User: A methionine stands out from a helix of the target, a bacterial GatB/YqeY domain protein, and faces a 94-residue minibinder.

The target sequence is: MSLKERLTEDMKQAMKSKEAGKLHLSVIRMVRANIKNVEIDSKQELSDDGVLDVVAKEVKMRRDSIEEFKKGNRPDLVENLEQEVAILMNYLPEQLSEAEVRTLVEQAVVEAKAVSPKDMGKVMAVLMPKVKGRADGKLVNTIVRELLNQ

The starting binder is: SIEEEISDLVQDILNAELFHAFAILRGKITLEKAKKDIVNFAGPMVSDQGFSFTEDLYQRLLKGAKIFAKDHGISDEAYKIIIKFIKELKKKLA

Modelled complex:
């Protein structure tokens, strides 16, 4: 079953659940609208990989908003956004643990022959294809900086 | 009910606008790209639910934006961006 087919089926289930499915339905509608936007711009139907890119962007936008509301001491709004992120995460591949990210960063540093923070760009170029959609960008950047400052 | 559906639609549009407003303020997306994304998001969302982008919906978005801004404690700059999005929706969808 493709991700687009899964999103359609989950939308139908959320609609049947009325109030209980309301948040899930809202999230899926936003994802589907953004898929249509990308397909119009590219004049191509998105593959599962393209759909994953849309979902990952939706997660990132919500994580950024969570940071803003944490600064504003709004745990009520943070909780709502965390529920939306949890829904979106069901459509992403299995996430890498911090230990797994650290291992990949270590390997990327060696592969890029990086020796200092000046080499961050070289490390990220090697690393990003391996962590795309599977790890929080802030976590990745933190670990890369830690290792390059040793 | 129909009133609940309109209220939910307004809320979904305002949430998407807020996400894009934050992205603009962080320098992650331009205003023009965000306007395009908001129009492309809201158009199908309105029509798929059997509504049209009427003056009533426009006024509901404006009123809702004021309440939304107070409830979420967002900055005047983010609020002004949200208003720009609502005006763009009227321009493109009405």

How is each binder mutation judged?

Expert: Every structure and every verdict on binding is computed, not measured. Each step is compared with the working design, the best binder up to that point.

User: Take leucine in place of Asp71 and phenylalanine in place of His72, on binder helix 3. Asp71's backbone hydrogen-bonds to target Arg74, and His72 rests against target Phe69 and Leu77. Is the predicted binding stronger or weaker?

Expert: Far weaker by prediction, so the starting design stays. The variant cannot be placed reliably on the target, and neither mutation can be blamed alone.

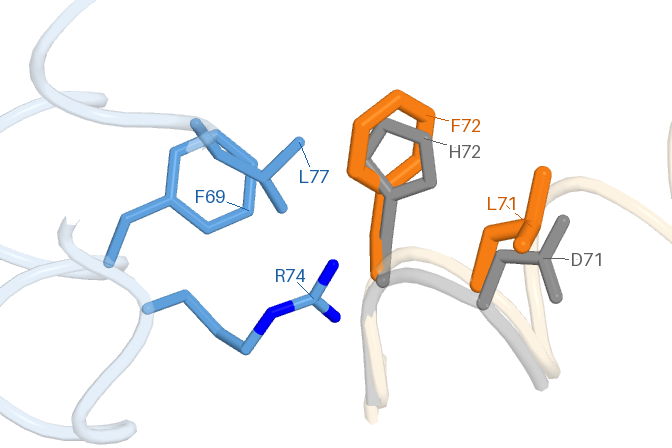
Leucine in place of Asp71 and phenylalanine in place of His72, with old side chains gray, new ones orange, and target Phe69, Arg74 and Leu77 blue. Here and below, any dashes link polar atoms that lie close in one sampled model; a bond that most other predictions lack is treated as absent in the text.

User: With leucine in place of Phe19 and phenylalanine in place of His72, is binding tighter? Phe19, on helix 1, lies against target Arg62, Ser65 and Leu81, and His72 against target Phe69 and Leu77.

Expert: No, it is predicted to be looser, and both are dropped. Again there is no dependable model of the complex. Both steps share the His72 mutation, but neither isolates it.

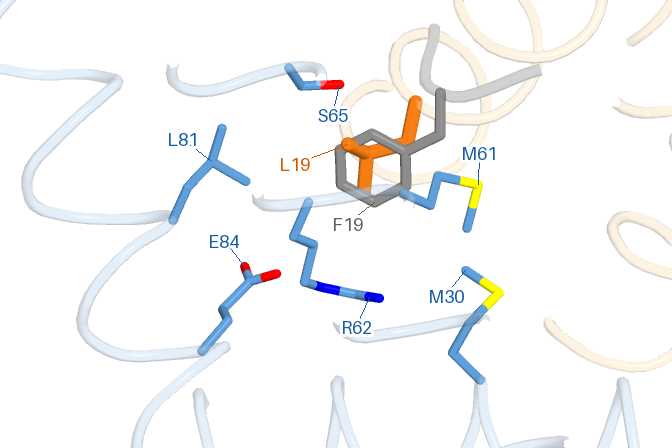
Leucine in place of Phe19, with target Met30, Met61, Arg62, Ser65, Leu81 and Glu84.

User: Is isoleucine in place of Phe41 bad news for binding? That ring, on helix 2, touches target Met30 and Ala33.

Expert: No, the prediction is very good news, and Ile41 enters the working design. It fits against target Ala33, Asn34 and Asn37. Binder Ala16, Asn40 and Pro44 gain contacts with target Met30, Ile40 and Lys36 respectively, while binder Met45 leaves target Arg29. The smaller side chain probably lets the helices settle closer together.

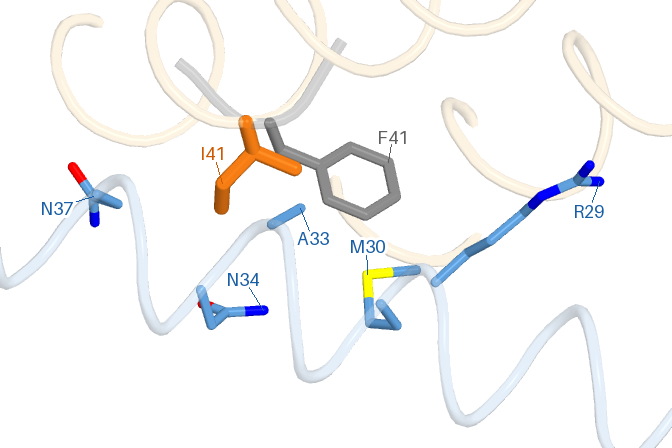
Isoleucine in place of Phe41, with target Arg29, Met30, Ala33, Asn34 and Asn37.

User: What is your estimate for glycine in place of Ala16 with leucine in place of Phe19? Ala16 touches target Met30, and Phe19 now covers target Met61, Arg62, Ser65 and Leu81.

Expert: They greatly weaken predicted binding, and neither is kept. Gly16 only grazes Met30, and Leu19 loses Ser65 and Leu81. Thinner packing is a likely cause, and glycine may also loosen helix 1, but the effects cannot be separated.

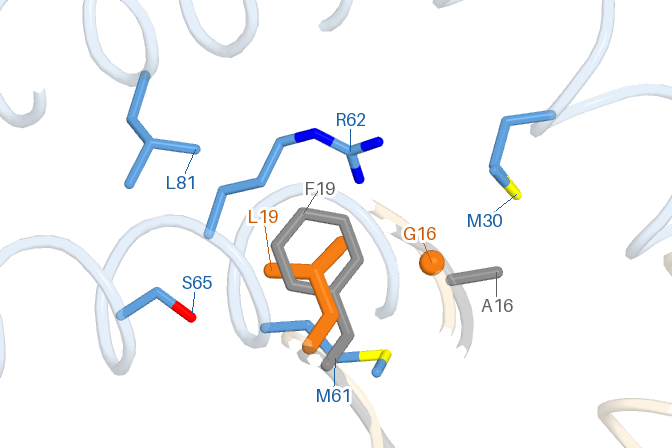
Glycine in place of Ala16 and leucine in place of Phe19, with target Met30, Met61, Arg62, Ser65 and Leu81.

User: Does tryptophan in place of Asp71, whose backbone bonds to target Arg74, make a stronger or a weaker binder?

Expert: A weaker one, as modelled, so Asp71 stays. The backbone bond survives, but binder Leu18 loses target Phe69. The bulky ring may shift the packing indirectly.

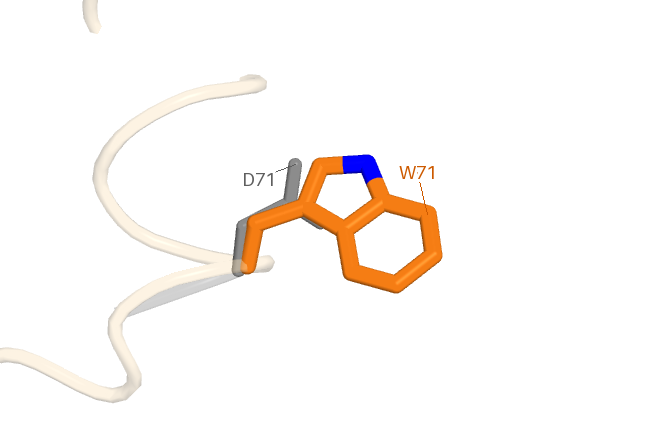
Tryptophan in place of Asp71, with no target residue near enough to draw.

User: Asp37, on helix 2, touches and hydrogen-bonds to target Asn37, near the like charge of target Asp41. Does leucine in place of Asp37 tighten binding?

Expert: No, predicted binding is far looser, and Asp37 stays. No trustworthy arrangement emerges, but losing the hydrogen bond plausibly costs more than relieving the repulsion gains.

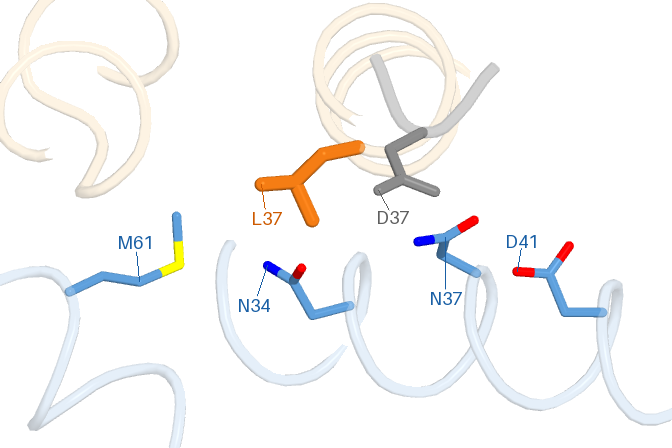
Leucine in place of Asp37, overlaid on the earlier design's pose, with target Asn34, Asn37, Asp41 and Met61.

User: Is valine in place of Met45 bad news? This helix 2 methionine lies across target Met30 and Ala33.

Expert: Yes, very bad news for predicted binding, so Met45 stays. Valine touches target Arg29 instead. Binder Asp12 picks up target Arg29 and Met30, while binder Ala16 loses Met30 and binder Phe22 loses target Phe69. A short, branched side chain seems unable to fill methionine's space, and the interface shifts.

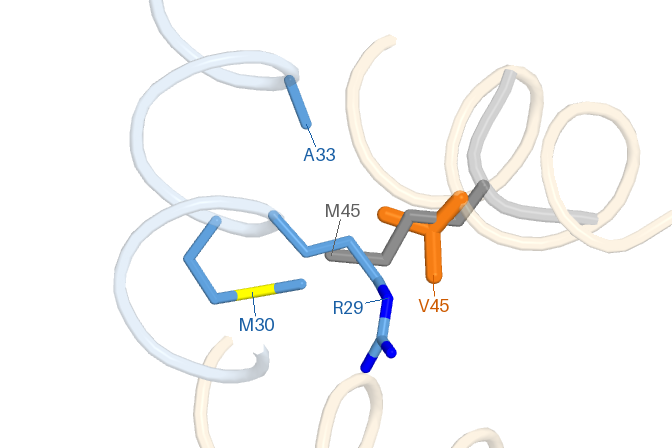
Valine in place of Met45, with target Arg29, Met30 and Ala33.

User: Does lysine in place of Arg26 strengthen, weaken or preserve binding? Arg26, on helix 1, touches and forms salt bridges with target Asp64 and Glu68, and bonds to Asp64's backbone.

Expert: It preserves predicted binding, and Arg26 stays. Lysine keeps the backbone bond and pairs with target Glu67 and Glu68, suggesting that either positive side chain suits this acidic patch.

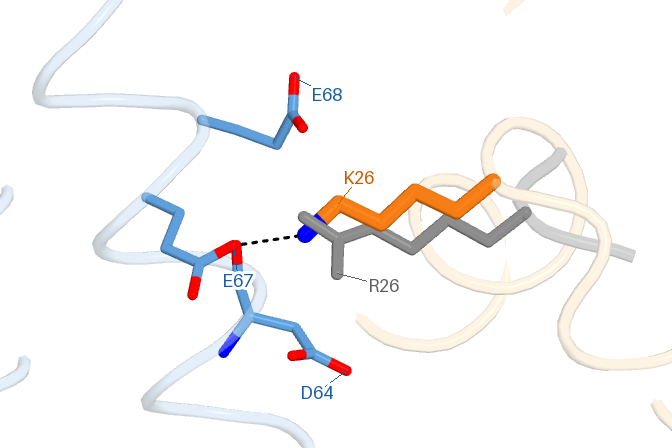
Lysine in place of Arg26, with target Asp64, Glu67 and Glu68.

User: Asp76, on helix 4, has no lasting contact with the target. Is the binder stronger or weaker with glutamate in place of Asp76?

Expert: Neither; it is expected to bind about equally, and Asp76 stays. Glutamate also finds no steady partner and carries the same charge, which probably explains the tie.

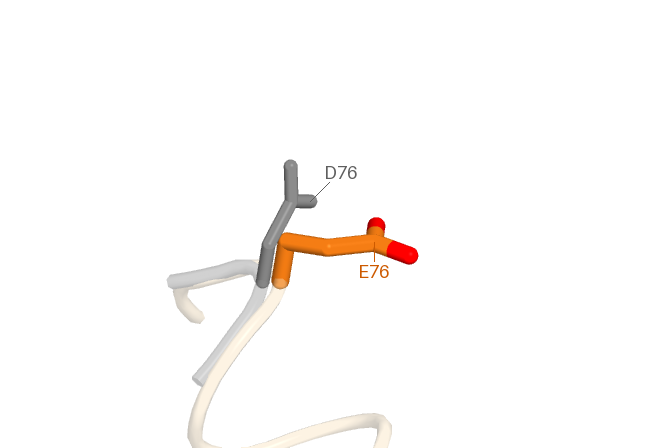
Glutamate in place of Asp76, with no target residue near enough to draw.

User: Is binding tighter with asparagine in place of Phe22? That helix 1 ring sits against target Ser65, Glu68 and Phe69.

Expert: No, looser by prediction, so the mutation is dropped. Asparagine merely brushes Glu68. Binder Leu18 loses Phe69 and binder Phe19 loses target Ser65 and Leu81, although binder Gln49 gains a hydrogen bond to target Arg29. Nonpolar bulk here appears to support the neighbouring packing.

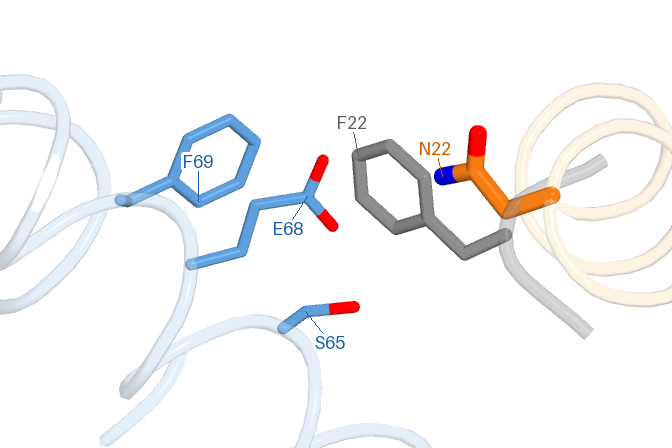
Asparagine in place of Phe22, with target Ser65, Glu68 and Phe69.

User: Are arginine in place of Lys36 and proline in place of Asp37 bad news together? Lys36 forms a salt bridge with target Asp41, and Asp37 bonds to target Asn37.

Expert: Yes, the prediction is far worse, and neither is kept. The modelled complex is too uncertain to read. Proline removes the bonding side chain and may distort helix 2, though arginine's share is unknown.

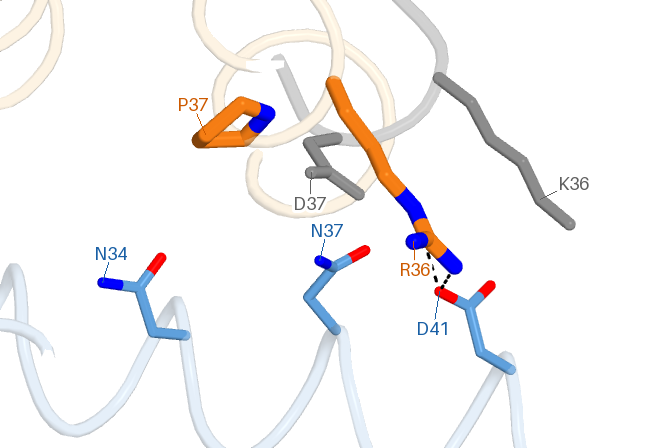
Arginine in place of Lys36 and proline in place of Asp37, with target Asn34, Asn37 and Asp41.

User: What do you estimate for arginine in place of Asn40 with glutamate in place of Asp71? Asn40 bonds to target Asn37 and touches target Ile40, while Asp71's backbone bonds to target Arg74.

Expert: The pair weakens computed binding and is set aside. Arg40 keeps the packing and gains a salt bridge to target Asp41, but loses the hydrogen bond. Glu71 keeps its backbone bond. The lost bond to Asn37 may matter most, but either mutation could contribute.

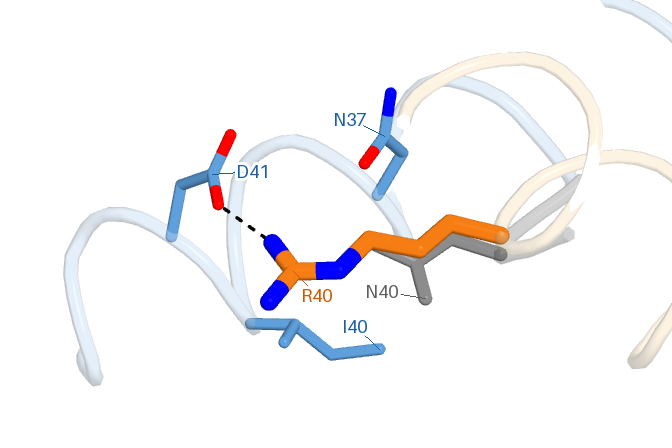
Arginine in place of Asn40, with target Asn37, Ile40 and Asp41.

User: Which describes isoleucine in place of Phe22 with leucine in place of Ile74, stronger or weaker? Phe22 meets target Ser65, Glu68 and Phe69, while Ile74, in a loop, has no regular target contact.

Expert: Stronger, as predicted, and both join the working design. Ile22 holds Ser65 and Glu68, Leu74 just reaches Phe69, and binder Arg26 adds a salt bridge to target Glu67. Isoleucine may supply nonpolar packing in less space, but the credit belongs to the pair.

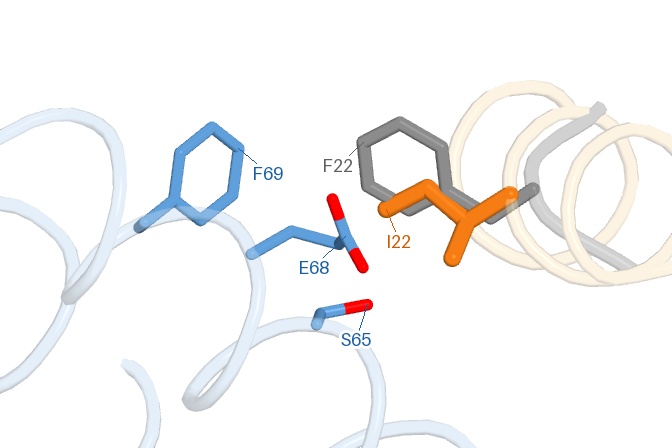
Isoleucine in place of Phe22, with target Ser65, Glu68 and Phe69.

User: Arg26 now pairs with target Asp64, Glu67 and Glu68, close to the positive target Lys71. Does lysine in place of Arg26 bind more tightly in this setting?

Expert: No, about as tightly by prediction, so Arg26 remains. Lysine bridges to Glu67 and Glu68 and still touches Asp64. Charge again seems to count for more than shape.

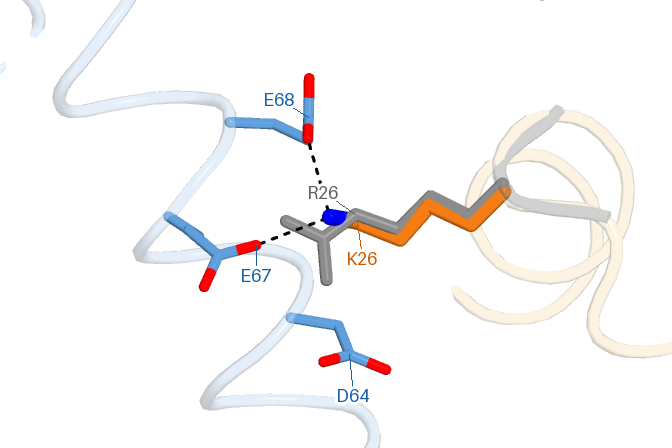
Lysine in place of Arg26, with target Asp64, Glu67 and Glu68.

User: Is arginine in place of Ile22 with histidine in place of Arg26 bad news? Ile22 contacts target Ser65 and Glu68, and Arg26 pairs with that same acidic patch.

Expert: Yes, predicted binding falls, and neither is kept. Arg22 bonds to Ser65 and reaches target Phe69, and binder Asp37 gains packing against target Asn37. However, His26 offers only a hydrogen bond to Glu68, and binder Leu18 and Phe19 lose Phe69 and Ser65 respectively. Lost salt bridges and disturbed packing could both be responsible.

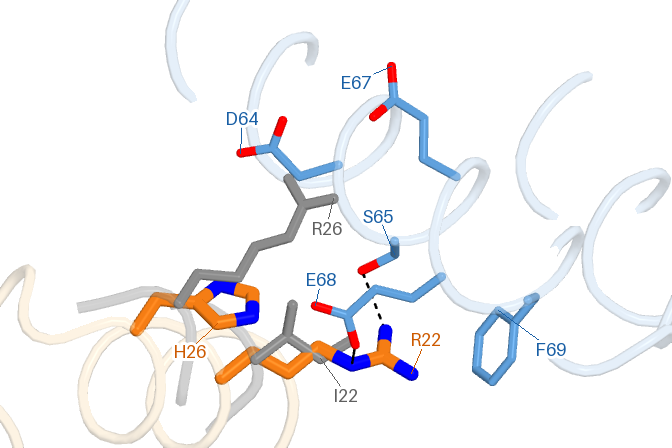
Arginine in place of Ile22 and histidine in place of Arg26, with target Asp64, Ser65, Glu67, Glu68 and Phe69.

User: Does phenylalanine in place of Pro44 strengthen, weaken or preserve binding? The proline, within helix 2, touches target Lys36.

Expert: It strengthens predicted binding and joins the working design. The ring spreads over target Arg32, Ala33 and Lys36. Binder Asp48 moves its salt bridge from target Lys36 to Arg32, binder Asp37 settles against target Asn37, and the binder's own Lys36 loses target Asp41. Broader packing and a more regular helix are both plausible reasons.

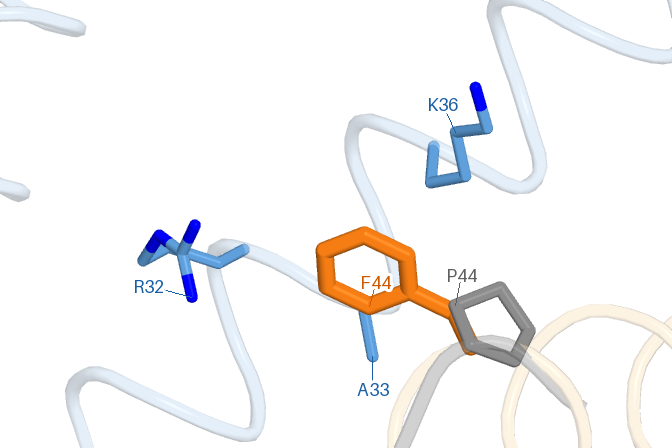
Phenylalanine in place of Pro44, with target Arg32, Ala33 and Lys36.

User: Does methionine in place of Ala16, which touches target Met30, give a stronger or a weaker binder?

Expert: Neither; computed binding is about the same, and Ala16 stays. Methionine also contacts Met30, while binder Asp37 loses its packing against target Asn37. The extra length apparently adds little.

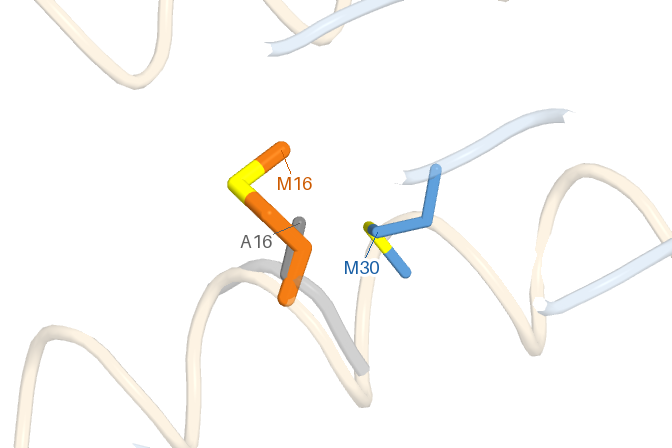
Methionine in place of Ala16, with target Met30.

User: Which design comes out best overall?

Expert: The one carrying Ile22, Ile41, Phe44 and Leu74, which is predicted to bind far better than the start and has a confidently modelled interface.

Its sequence is: SIEEEISDLVQDILNAELFHAIAILRGKITLEKAKKDIVNIAGFMVSDQGFSFTEDLYQRLLKGAKIFAKDHGLSDEAYKIIIKFIKELKKKLA

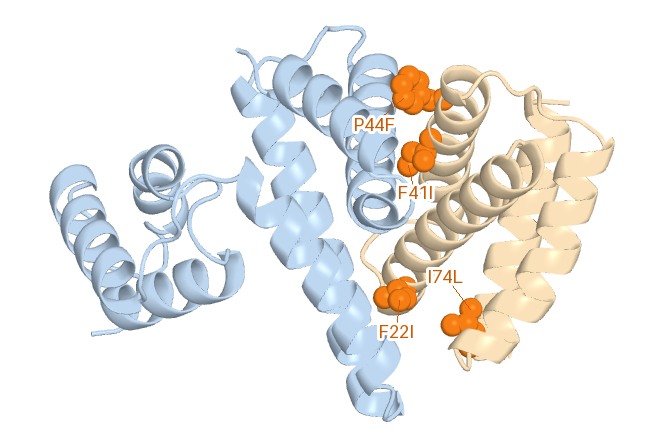
The final complex, with the target pale blue, the binder pale orange, and side chains that differ from the start as orange spheres.

User: What does this target want from a binder?

Expert: The predictions favor well-fitted nonpolar side chains on two patches. Around target Met30 and Ala33, they prefer isoleucine to phenylalanine at binder position 41, phenylalanine to proline at 44, and methionine to valine at 45. Alanine or methionine serves at 16. Around target Met61, Ser65 and Phe69, they favor binder Phe19 and a nonpolar residue at 22, though Phe19 is only ever changed alongside another residue.

Among polar contacts, they favor arginine or lysine at binder position 26, facing target Asp64, Glu67 and Glu68, and binder Asp37 and Asn40 hydrogen-bonding to target Asn37.

They argue against asparagine at binder position 22, leucine at 37 and tryptophan at 71. On the less certain evidence of paired mutations, they also discourage glycine at 16, proline at 37, arginine at 22 or 40, histidine at 26 and phenylalanine at 72.